# Shaping an Antibody Interface for a Phage Tail Assembly Chaperone

The target is phage tail assembly chaperone protein, E, or 41 or 14, from bacteria.

Target sequence, possibly a single domain: MAYQIEVKQIKPFPVAEFEVTVSGKTQTTHIVSLEESYFKKLTEGRITAEKLVYLSFEFLLDREPNTSILKRFNLREINHYFPEYENEIVTMF

Starting antibody Fv, numbered sequentially along each chain: VH: EVQLVQSGGGLVQPGRSLRLSCTASGFTFSFYAMSWVRQAPGKGLEWVGFIRSKALDYTTEYAASVKGRFTISRDDSKSIAYLQMNSLKTEDTAVYYCTRVGGVDSYWGQGTLVTVSS VL: DVVMTQSPLSLPVTPGEPASISCRSSQSLVRSDGKAYLDWYLQKPGQSPQLLIYLVSKRYSGVPDRFSGSGSGTDFTLKISRVEAEDVGVYYCMQSTYGGPLTFGPGTKVDIK

Co-folded model of the target and the binder:
């Protein structure tokens, strides 16, 4: 299944929010919160927050359909459900 | 099942060019960075360079020994990574591997021998 | 850039005995997440390299538990508790801490006496 992912920041740091639209068989929209400390911990500033959220949705969509992704969540919660998330995401940048 | 199948090696004279291909299957190729690693006969592994995914604008990095002569590219629609080798030197003689390494997974192609000799 | 070294470079072993391989980096391999991105690879004769250990100490799927990794910061160790004939090959440590460039150690050739 091919997906199109659009990420738009809607609130700034220190707790940023992103509106993520995923277009596949059906279209879904998600609100993702991201704390500045978690962003810096994962990325060390090597990529933008929007790219981190984008890559995180690629990770999720490789494992589940967009209709199974929570409508609203904090990015740090991904690692709770997929313990490999943090280790894999850092290899992508 | 993840597979990386390589092609394009051979014998070439110094100063000439050669392009290697690496066809991926069993994973979503467009999501991942891809590396090239080489091994001269009887020697250790040497990283050559890599190319990032579309999400990171396909940016590339290269080892100093090949920078300016080698170019890594990819075609996500065909799931193929390429290594274009220009101005080849005898020191470039090696088995070349394409690979997706780092983190929690490691996938390697079967290796492609490139011999640079007069 | 990061320099990786290994000791010993050649390690003749007797089957059933333990083996230990050291890897050192010129810079800390710990990222801001507190994890060291240090892996161990085995290249058996005539084969592509295969992953044994990732993140210093985590065994890759299918790797026997006689293989273990440990270490911190700049000093890392791979141990084989009881060497078997199938363990012959060249062992490489590799770092991926600093993004794009991967750096391999020079390799440790493990062979049967």
């Amino acid at each position: 299944m091919a997906y199109q992912i659009e990420v738009k920041q809607i609130k700034p740091f220190p707790v940023a929010e992103f509106e993520v639209t995923v277009s596949g068989k059906t279209q879904t929209t998600h609100i993702v919160s991201l704390e500045e400390s978690y962003f810096k911990k994962l990325t060390e500033g090597r990529i933008t927050a929007e790219k981190l959220v984008y890559l995180s949705f690629e990770f999720l969509l490789d494992r589940e359909p967009n209709t199974s992704i929570l409508k609203r969540f904090n990015l740090r919660e991904i690692n709770h459900y997929f313990p490999e998330y943090e280790n894999e995401i850092v290899t992508m940048f | 099942e993840v597979q990386l199948v390589q092609s394009g090696g051979g014998l070439v004279q110094p100063g000439r060019s050669l392009r290697l291909s690496c066809t991926a299957s069993g994973f979503t190729f467009s999501f991942y960075a891809m590396s090239w690693v080489r091994q001269a006969p009887g020697k250790g592994l040497e990283w050559v360079g890599f190319i990032r995914s579309k999400a990171l604008d396909y940016t590339t990095e290269y080892a100093a020994s090949v920078k300016g002569r080698f170019t890594i590219s990819r075609d996500d629609s065909k799931s193929i990574a390429y290594l274009q080798m220009n101005s080849l030197k005898t020191e470039d003689t090696a088995v070349y591997y394409c690979t997706r390494v780092g983190g929690v997974d490691s996938y390697w192609g079967q290796g492609t021998l490139v011999t640079v000799s007069s | 850039d990061v320099v990786m070294t290994q000791s010993p470079l050649s390690l003749p072993v007797t089957p059933g005995e333990p083996a230990s391989i050291s890897c050192r980096s010129s810079q800390s391999l710990v990222r801001s997440d507190g994890k060291a991105y240090l892996d161990w690879y085995l290249q058996k004769p005539g084969q592509s390299p295969q992953l044994l250990i990732y993140l210093v100490s985590k065994r890759y799927s299918g790797v026997p538990d006689r293989f273990s990794g440990s270490g911190s910061g700049t000093d890392f160790t791979l141990k084989i508790s009881r060497v078997e004939a199938e363990d012959v090959g060249v062992y490489y440590c590799m770092q991926s801490t600093y993004g794009g460039p991967l750096t391999f150690g020079p390799g440790t050739k493990v062979d049967i006496k």

Every structure and outcome here is a computed prediction, not a laboratory measurement.

## Loops around the target's C-terminus and central helix

The variant with light-chain Y37V and G99N is predicted to bind far less tightly than the template, the best design so far and at this point the starting Fv. Light-chain Y37 rests against target V90, while light-chain G99 grazes target R46 and F93. The variant has no reliable placement, so the lost ring and the added bulk are both possible causes.

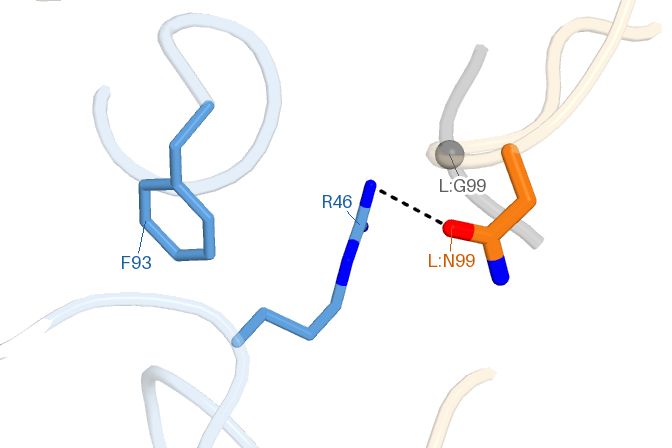
Light-chain G99N is shown near target R46 and F93, with the old residue gray, the new one orange and the target's residues blue. Here and below, any dashes link polar atoms that lie close in one sampled model; only those that persist from model to model count as bonds in the text.

Carrying heavy-chain F31Y and G103F, the binder is severely impaired in predicted binding. In the template, heavy-chain F31 lies against target E58 and D62, and heavy-chain G103 sits just within reach of target N87 and T91. No convincing complex emerges. A phenyl ring may not fit where glycine sits, though the new hydroxyl could also contribute.

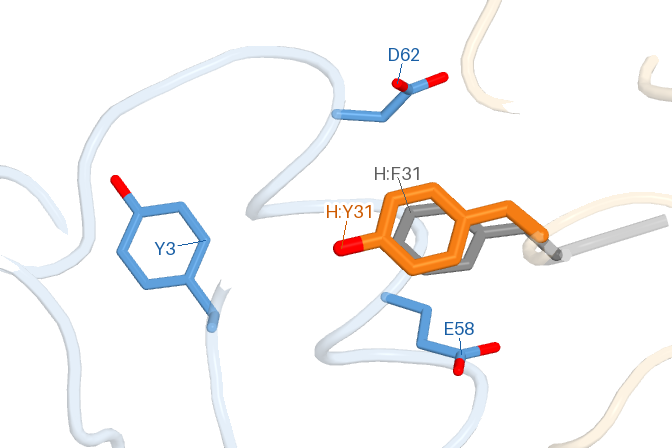
Heavy-chain F31Y is laid onto the template's pose beside target Y3, E58 and D62.

If heavy-chain A55G and light-chain R31I are made, binding is expected to be much poorer. The alanine contacts target Y54 and L55, and its backbone hydrogen-bonds to target K51. The arginine bonds to the backbone of target L42 and lies across target E44 and V90. The variant's pose is uncertain, but glycine removes a packing methyl group and isoleucine's side chain cannot donate a hydrogen bond.

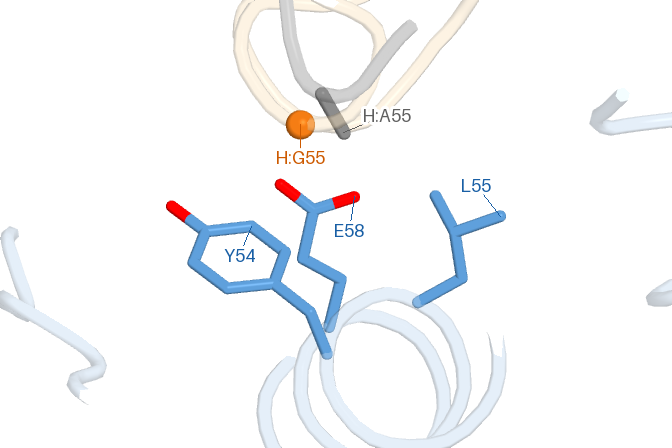
Heavy-chain A55G appears with target Y54, L55 and E58.

Against the template, the heavy-chain R52T variant loses heavily on predicted affinity. The arginine only brushes target F93, yet without it the antibody cannot be placed with confidence. So slight a contact does not explain the loss.

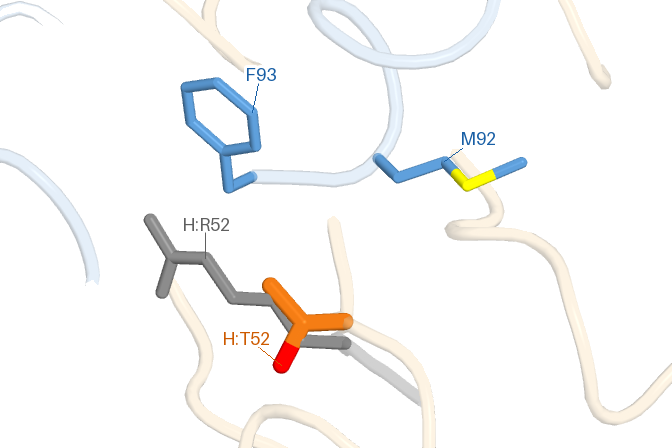
Heavy-chain R52T appears with target M92 and F93.

With heavy-chain A33P and light-chain Y37F, predicted binding improves. The alanine has no stable target contact, whereas proline sits against target T91. Phenylalanine keeps the tyrosine's contact with target V90, although heavy-chain A55 loses touch with target L55. Both new rings plausibly suit the methyl groups of valine and threonine, but neither change is tested alone. Both pass into the new template.

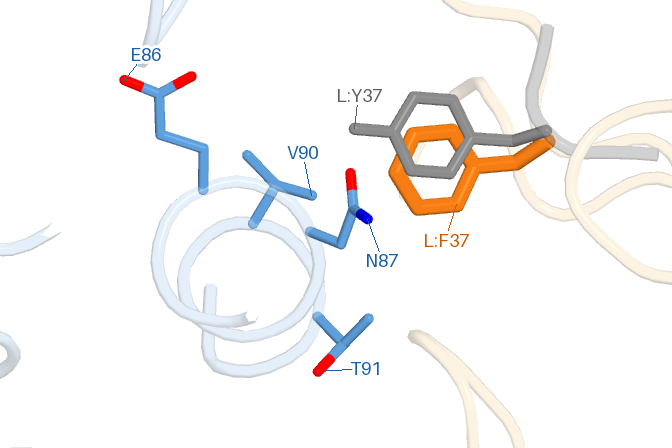
Light-chain Y37F appears with target E86, N87, V90 and T91.

## Positions in CDR-H2 and CDR-L1

The variant with heavy-chain L56Y and light-chain K35H seems, as modelled, to bind far less strongly than the template. The leucine meets target F93, and the lysine hydrogen-bonds to target N87. No dependable pose is found. Tyrosine may be too bulky, or histidine too short to reach its partner.

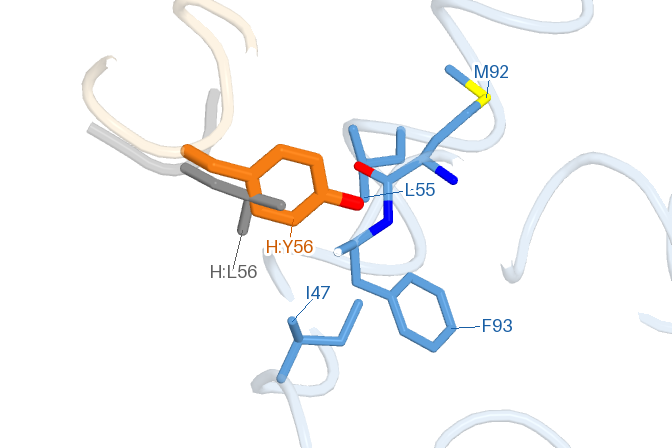
Heavy-chain L56Y is laid onto the template's pose beside target I47, L55, M92 and F93.

The variant with heavy-chain L56A and light-chain S32T is predicted to bind much less tightly. Alanine shortens the side chain that reaches target F93, while threonine adds a methyl group where serine hydrogen-bonds to target E44. Either a cavity or crowding could be responsible, since the bound arrangement is unresolved.

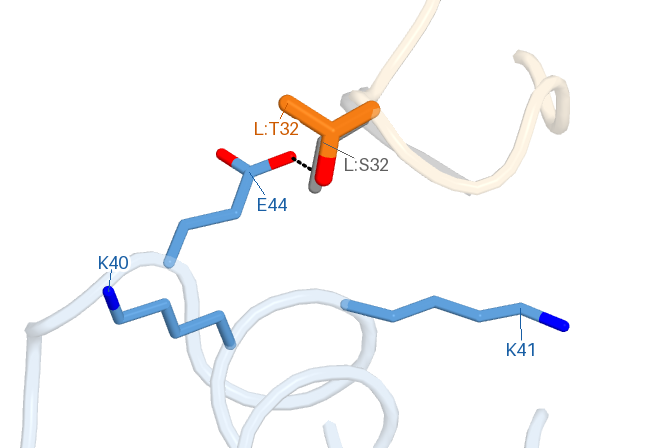
Light-chain S32T appears with target K40, K41 and E44.

Carrying heavy-chain R52G and light-chain F37Y, the binder is greatly impaired in computed binding. The restored tyrosine still meets target V90, but glycine gives up the arginine's faint contact with target F93. Heavy-chain A55 regains target L55, and light-chain Y98 loses its backbone hydrogen bond to target R46. The earlier heavy-chain R52T result makes removal of the arginine the likelier main cause.

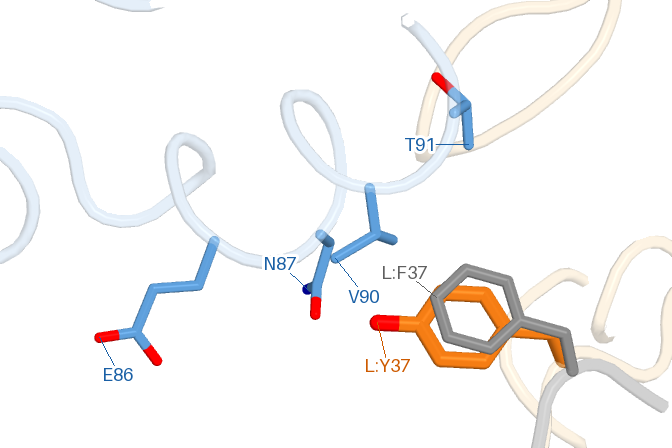
Light-chain F37Y appears with target E86, N87, V90 and T91.

If heavy-chain D57I and light-chain R31D are made, binding is expected to be far poorer. Heavy-chain D57 only skims target K51 in this template, whereas light-chain R31 forms a salt bridge with target E44. An aspartate facing that glutamate would probably repel it, though the variant gives no trustworthy pose in which to check.

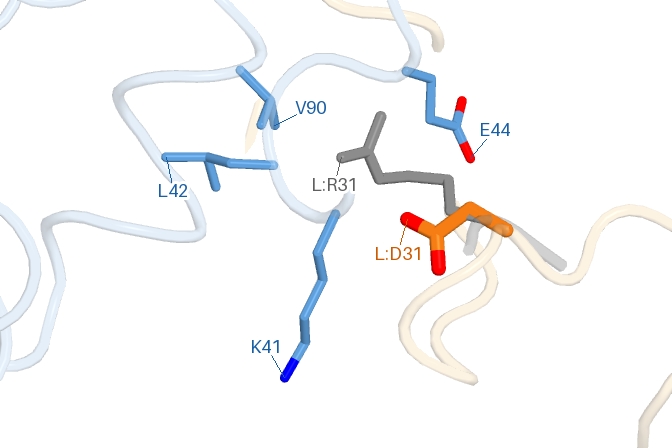
Light-chain R31D is laid onto the template's pose beside target K41, L42, E44 and V90.

Against the template, the light-chain S32Y variant loses on predicted affinity. Serine hydrogen-bonds to target E44 through both backbone and side chain. Tyrosine keeps the backbone bond and the packing but loses the side-chain bond, presumably because its hydroxyl sits too far out.

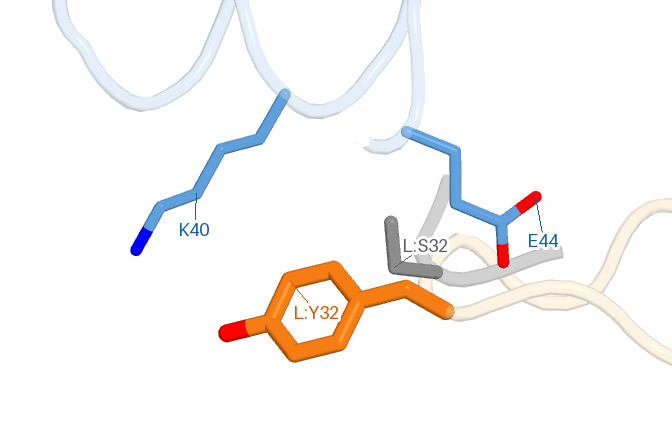
Light-chain S32Y appears with target K40 and E44, with the template laid onto the variant's pose.

## The CDR3 loops and their neighbours

With heavy-chain G102F and light-chain D33A, modelled binding suffers badly. Phenylalanine turns a marginal contact with target T91 into packing, but alanine largely gives up the aspartate's contact with target K41. Light-chain R31 also loses its bond to the backbone of target L42. A loosened CDR-L1 may outweigh the new contact, or the ring may itself strain the fit.

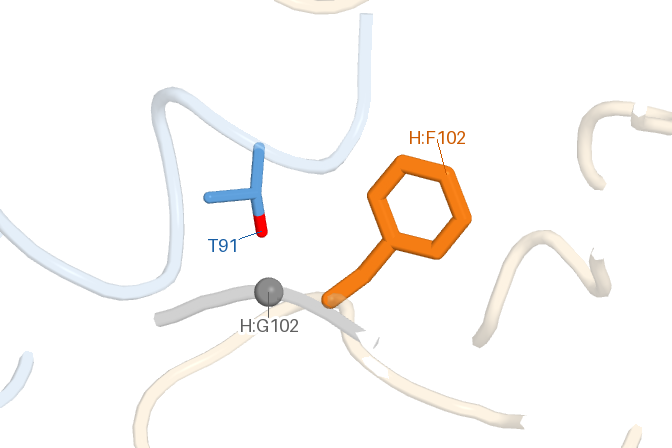
Heavy-chain G102F appears with target T91.

Taken alone, light-chain R31S is predicted to make binding far weaker. Arginine bonds to the backbone of target L42, pairs with target E44 and leans on target V90. Serine retains only a glancing contact with target E44, and the antibody shifts. The long cationic side chain appears to anchor the pose despite the like charge of target R46 nearby.

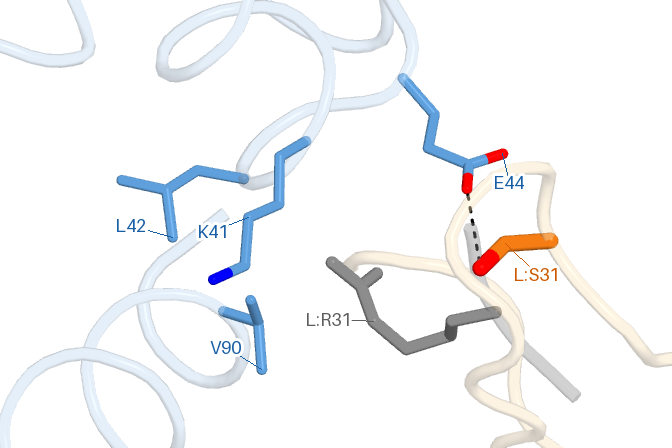
Light-chain R31S appears with target K41, L42, E44 and V90.

Carrying light-chain P101R, the binder is improved in predicted binding. Neither proline nor arginine at this CDR-L3 position makes a persistent target contact, and light-chain Y98 loses its backbone bond to target R46. The contacts do not explain the gain. This variant becomes the template.

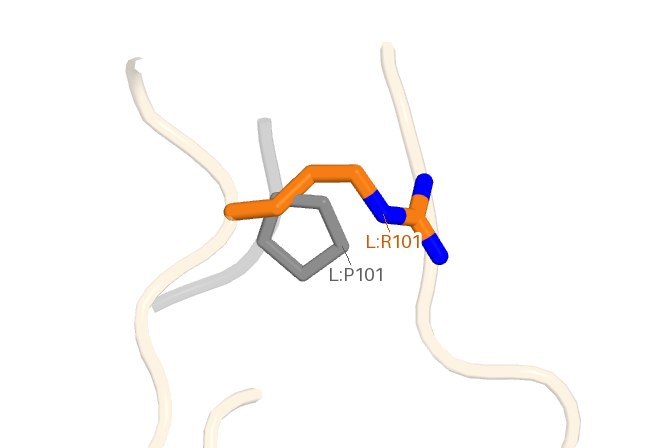
Light-chain P101R is shown with no target residue close enough to draw.

Against the template, the variant with light-chain L55N and Y98R loses heavily on computed affinity. Both original residues touch the target only lightly. Asparagine now hydrogen-bonds to target N87, and arginine gains a salt bridge to target E44, plus packing and a backbone bond with target R46. However, heavy-chain Y32 loses target E88 and M92, and heavy-chain R52 comes near the like charge of target R46. The local gains seem to cost more elsewhere.

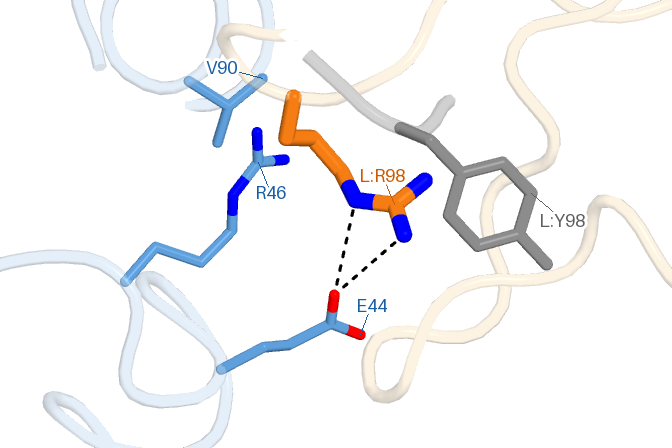
Light-chain Y98R appears with target E44, R46 and V90, with the template laid onto the variant's pose.

## The target's acidic patches and the surface around V90

With heavy-chain F31L and L56R, predicted binding suffers greatly. The first change removes the flat ring lying on target E58 and D62. The second puts a charge where leucine meets the hydrophobic target residues L55 and F93. Either could be costly, and the variant settles into no credible pose.

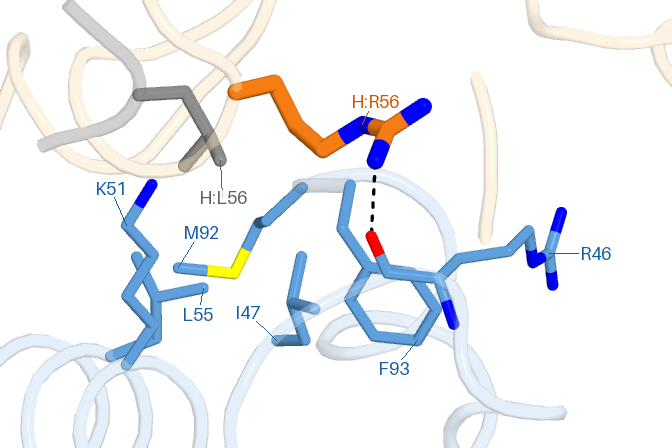
Heavy-chain L56R appears with target R46, I47, K51, L55, M92 and F93.

The variant with heavy-chain T28S and D105K seems, as modelled, to bind more strongly than the template. Serine preserves threonine's hydrogen bond to target D62. Lysine replaces an aspartate close to the like charge of target E88 and forms a salt bridge with that glutamate, although it also approaches the positive target R63. The charge reversal is the more plausible source of the gain, but it is not isolated. Both changes join the template.

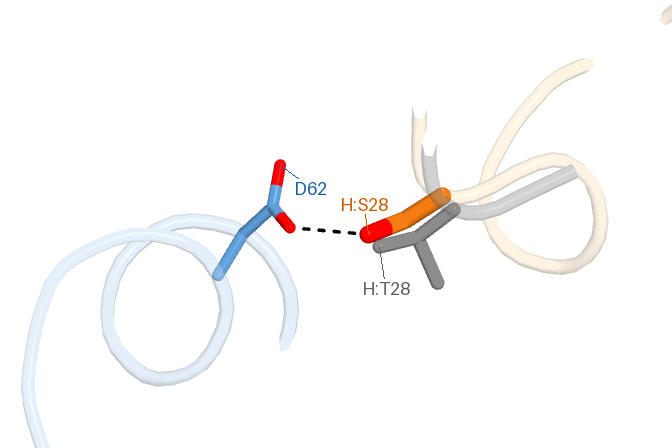
Heavy-chain T28S appears with target D62.

If heavy-chain R100L and light-chain F37N are made, binding is expected to be poorer. Leucine forfeits the arginine's salt bridge to target E88, and asparagine only grazes target V90, where the ring sits snugly. Heavy-chain Y32 and P33 lose packing too. Hydrogen bonds appear elsewhere, to target D62, N87 and K41, but apparently do not compensate.

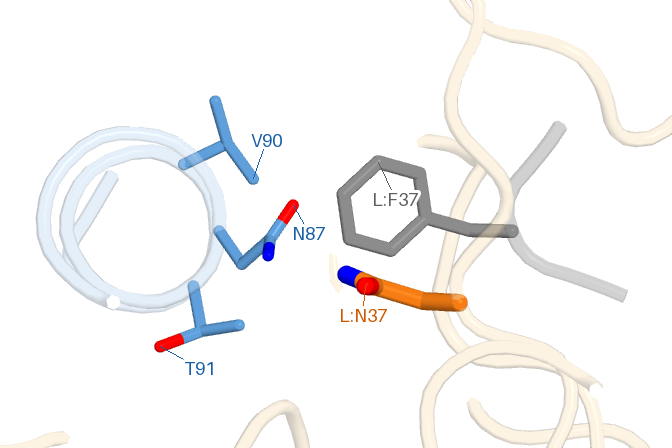
Light-chain F37N appears with target N87, V90 and T91.

Against the template, the light-chain R31N variant loses on predicted affinity. Arginine here bonds to the backbone of target K41 and L42, pairs with target E44 and contacts target V90, while asparagine scarcely reaches the glutamate. Heavy-chain Y32 gains a bond to target D62 and light-chain L55 settles against target N87, but heavy-chain P33 loses target M92. Again, reach and positive charge seem to matter.

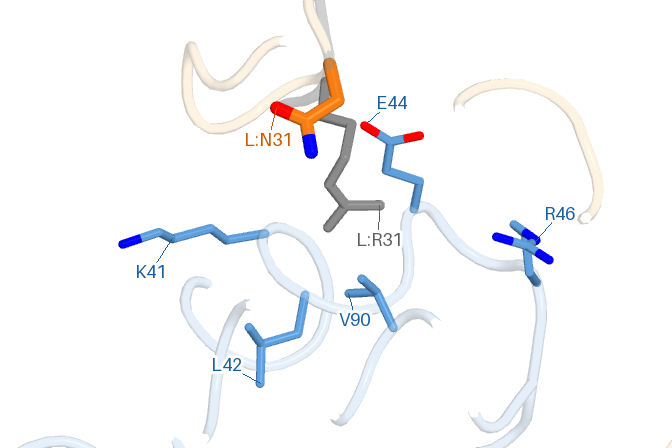
Light-chain R31N appears with target K41, L42, E44, R46 and V90.

## The whole interface

The best design carries heavy-chain T28S, A33P and D105K with light-chain Y37F and P101R. Its interface is modelled with confidence, and it is predicted to bind far better than the starting Fv.

Final sequence: VH: EVQLVQSGGGLVQPGRSLRLSCTASGFSFSFYPMSWVRQAPGKGLEWVGFIRSKALDYTTEYAASVKGRFTISRDDSKSIAYLQMNSLKTEDTAVYYCTRVGGVKSYWGQGTLVTVSS VL: DVVMTQSPLSLPVTPGEPASISCRSSQSLVRSDGKAFLDWYLQKPGQSPQLLIYLVSKRYSGVPDRFSGSGSGTDFTLKISRVEAEDVGVYYCMQSTYGGRLTFGPGTKVDIK

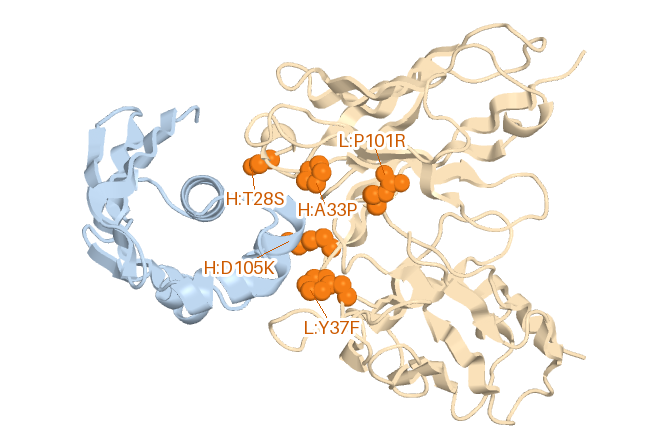
The final complex shows the target in pale blue and the binder in pale orange, with side chains that differ from the start as orange spheres.

The predictions favor positive side chains opposite two target glutamates: light-chain R31 at target E44, and heavy-chain R100 and K105 at target E88. Small hydroxyl residues supply hydrogen bonds, light-chain S32 to target E44 and heavy-chain S28 to target D62.

They also favor rings and nonpolar side chains along the target's C-terminus, from V90 to F93, provided by light-chain F37 and heavy-chain Y32, P33 and L56. Heavy-chain F31 lays another ring over target E58 and D62. Arginine is preferred at heavy-chain 52 and light-chain 101, for reasons the contacts do not reveal.

The clearest things to avoid are replacing light-chain R31 or heavy-chain R52 with short residues and enlarging light-chain S32. Paired changes suggest, less firmly, keeping heavy-chain L56, keeping bulky rings off heavy-chain G102 and G103, and avoiding new contacts that come at the expense of existing ones.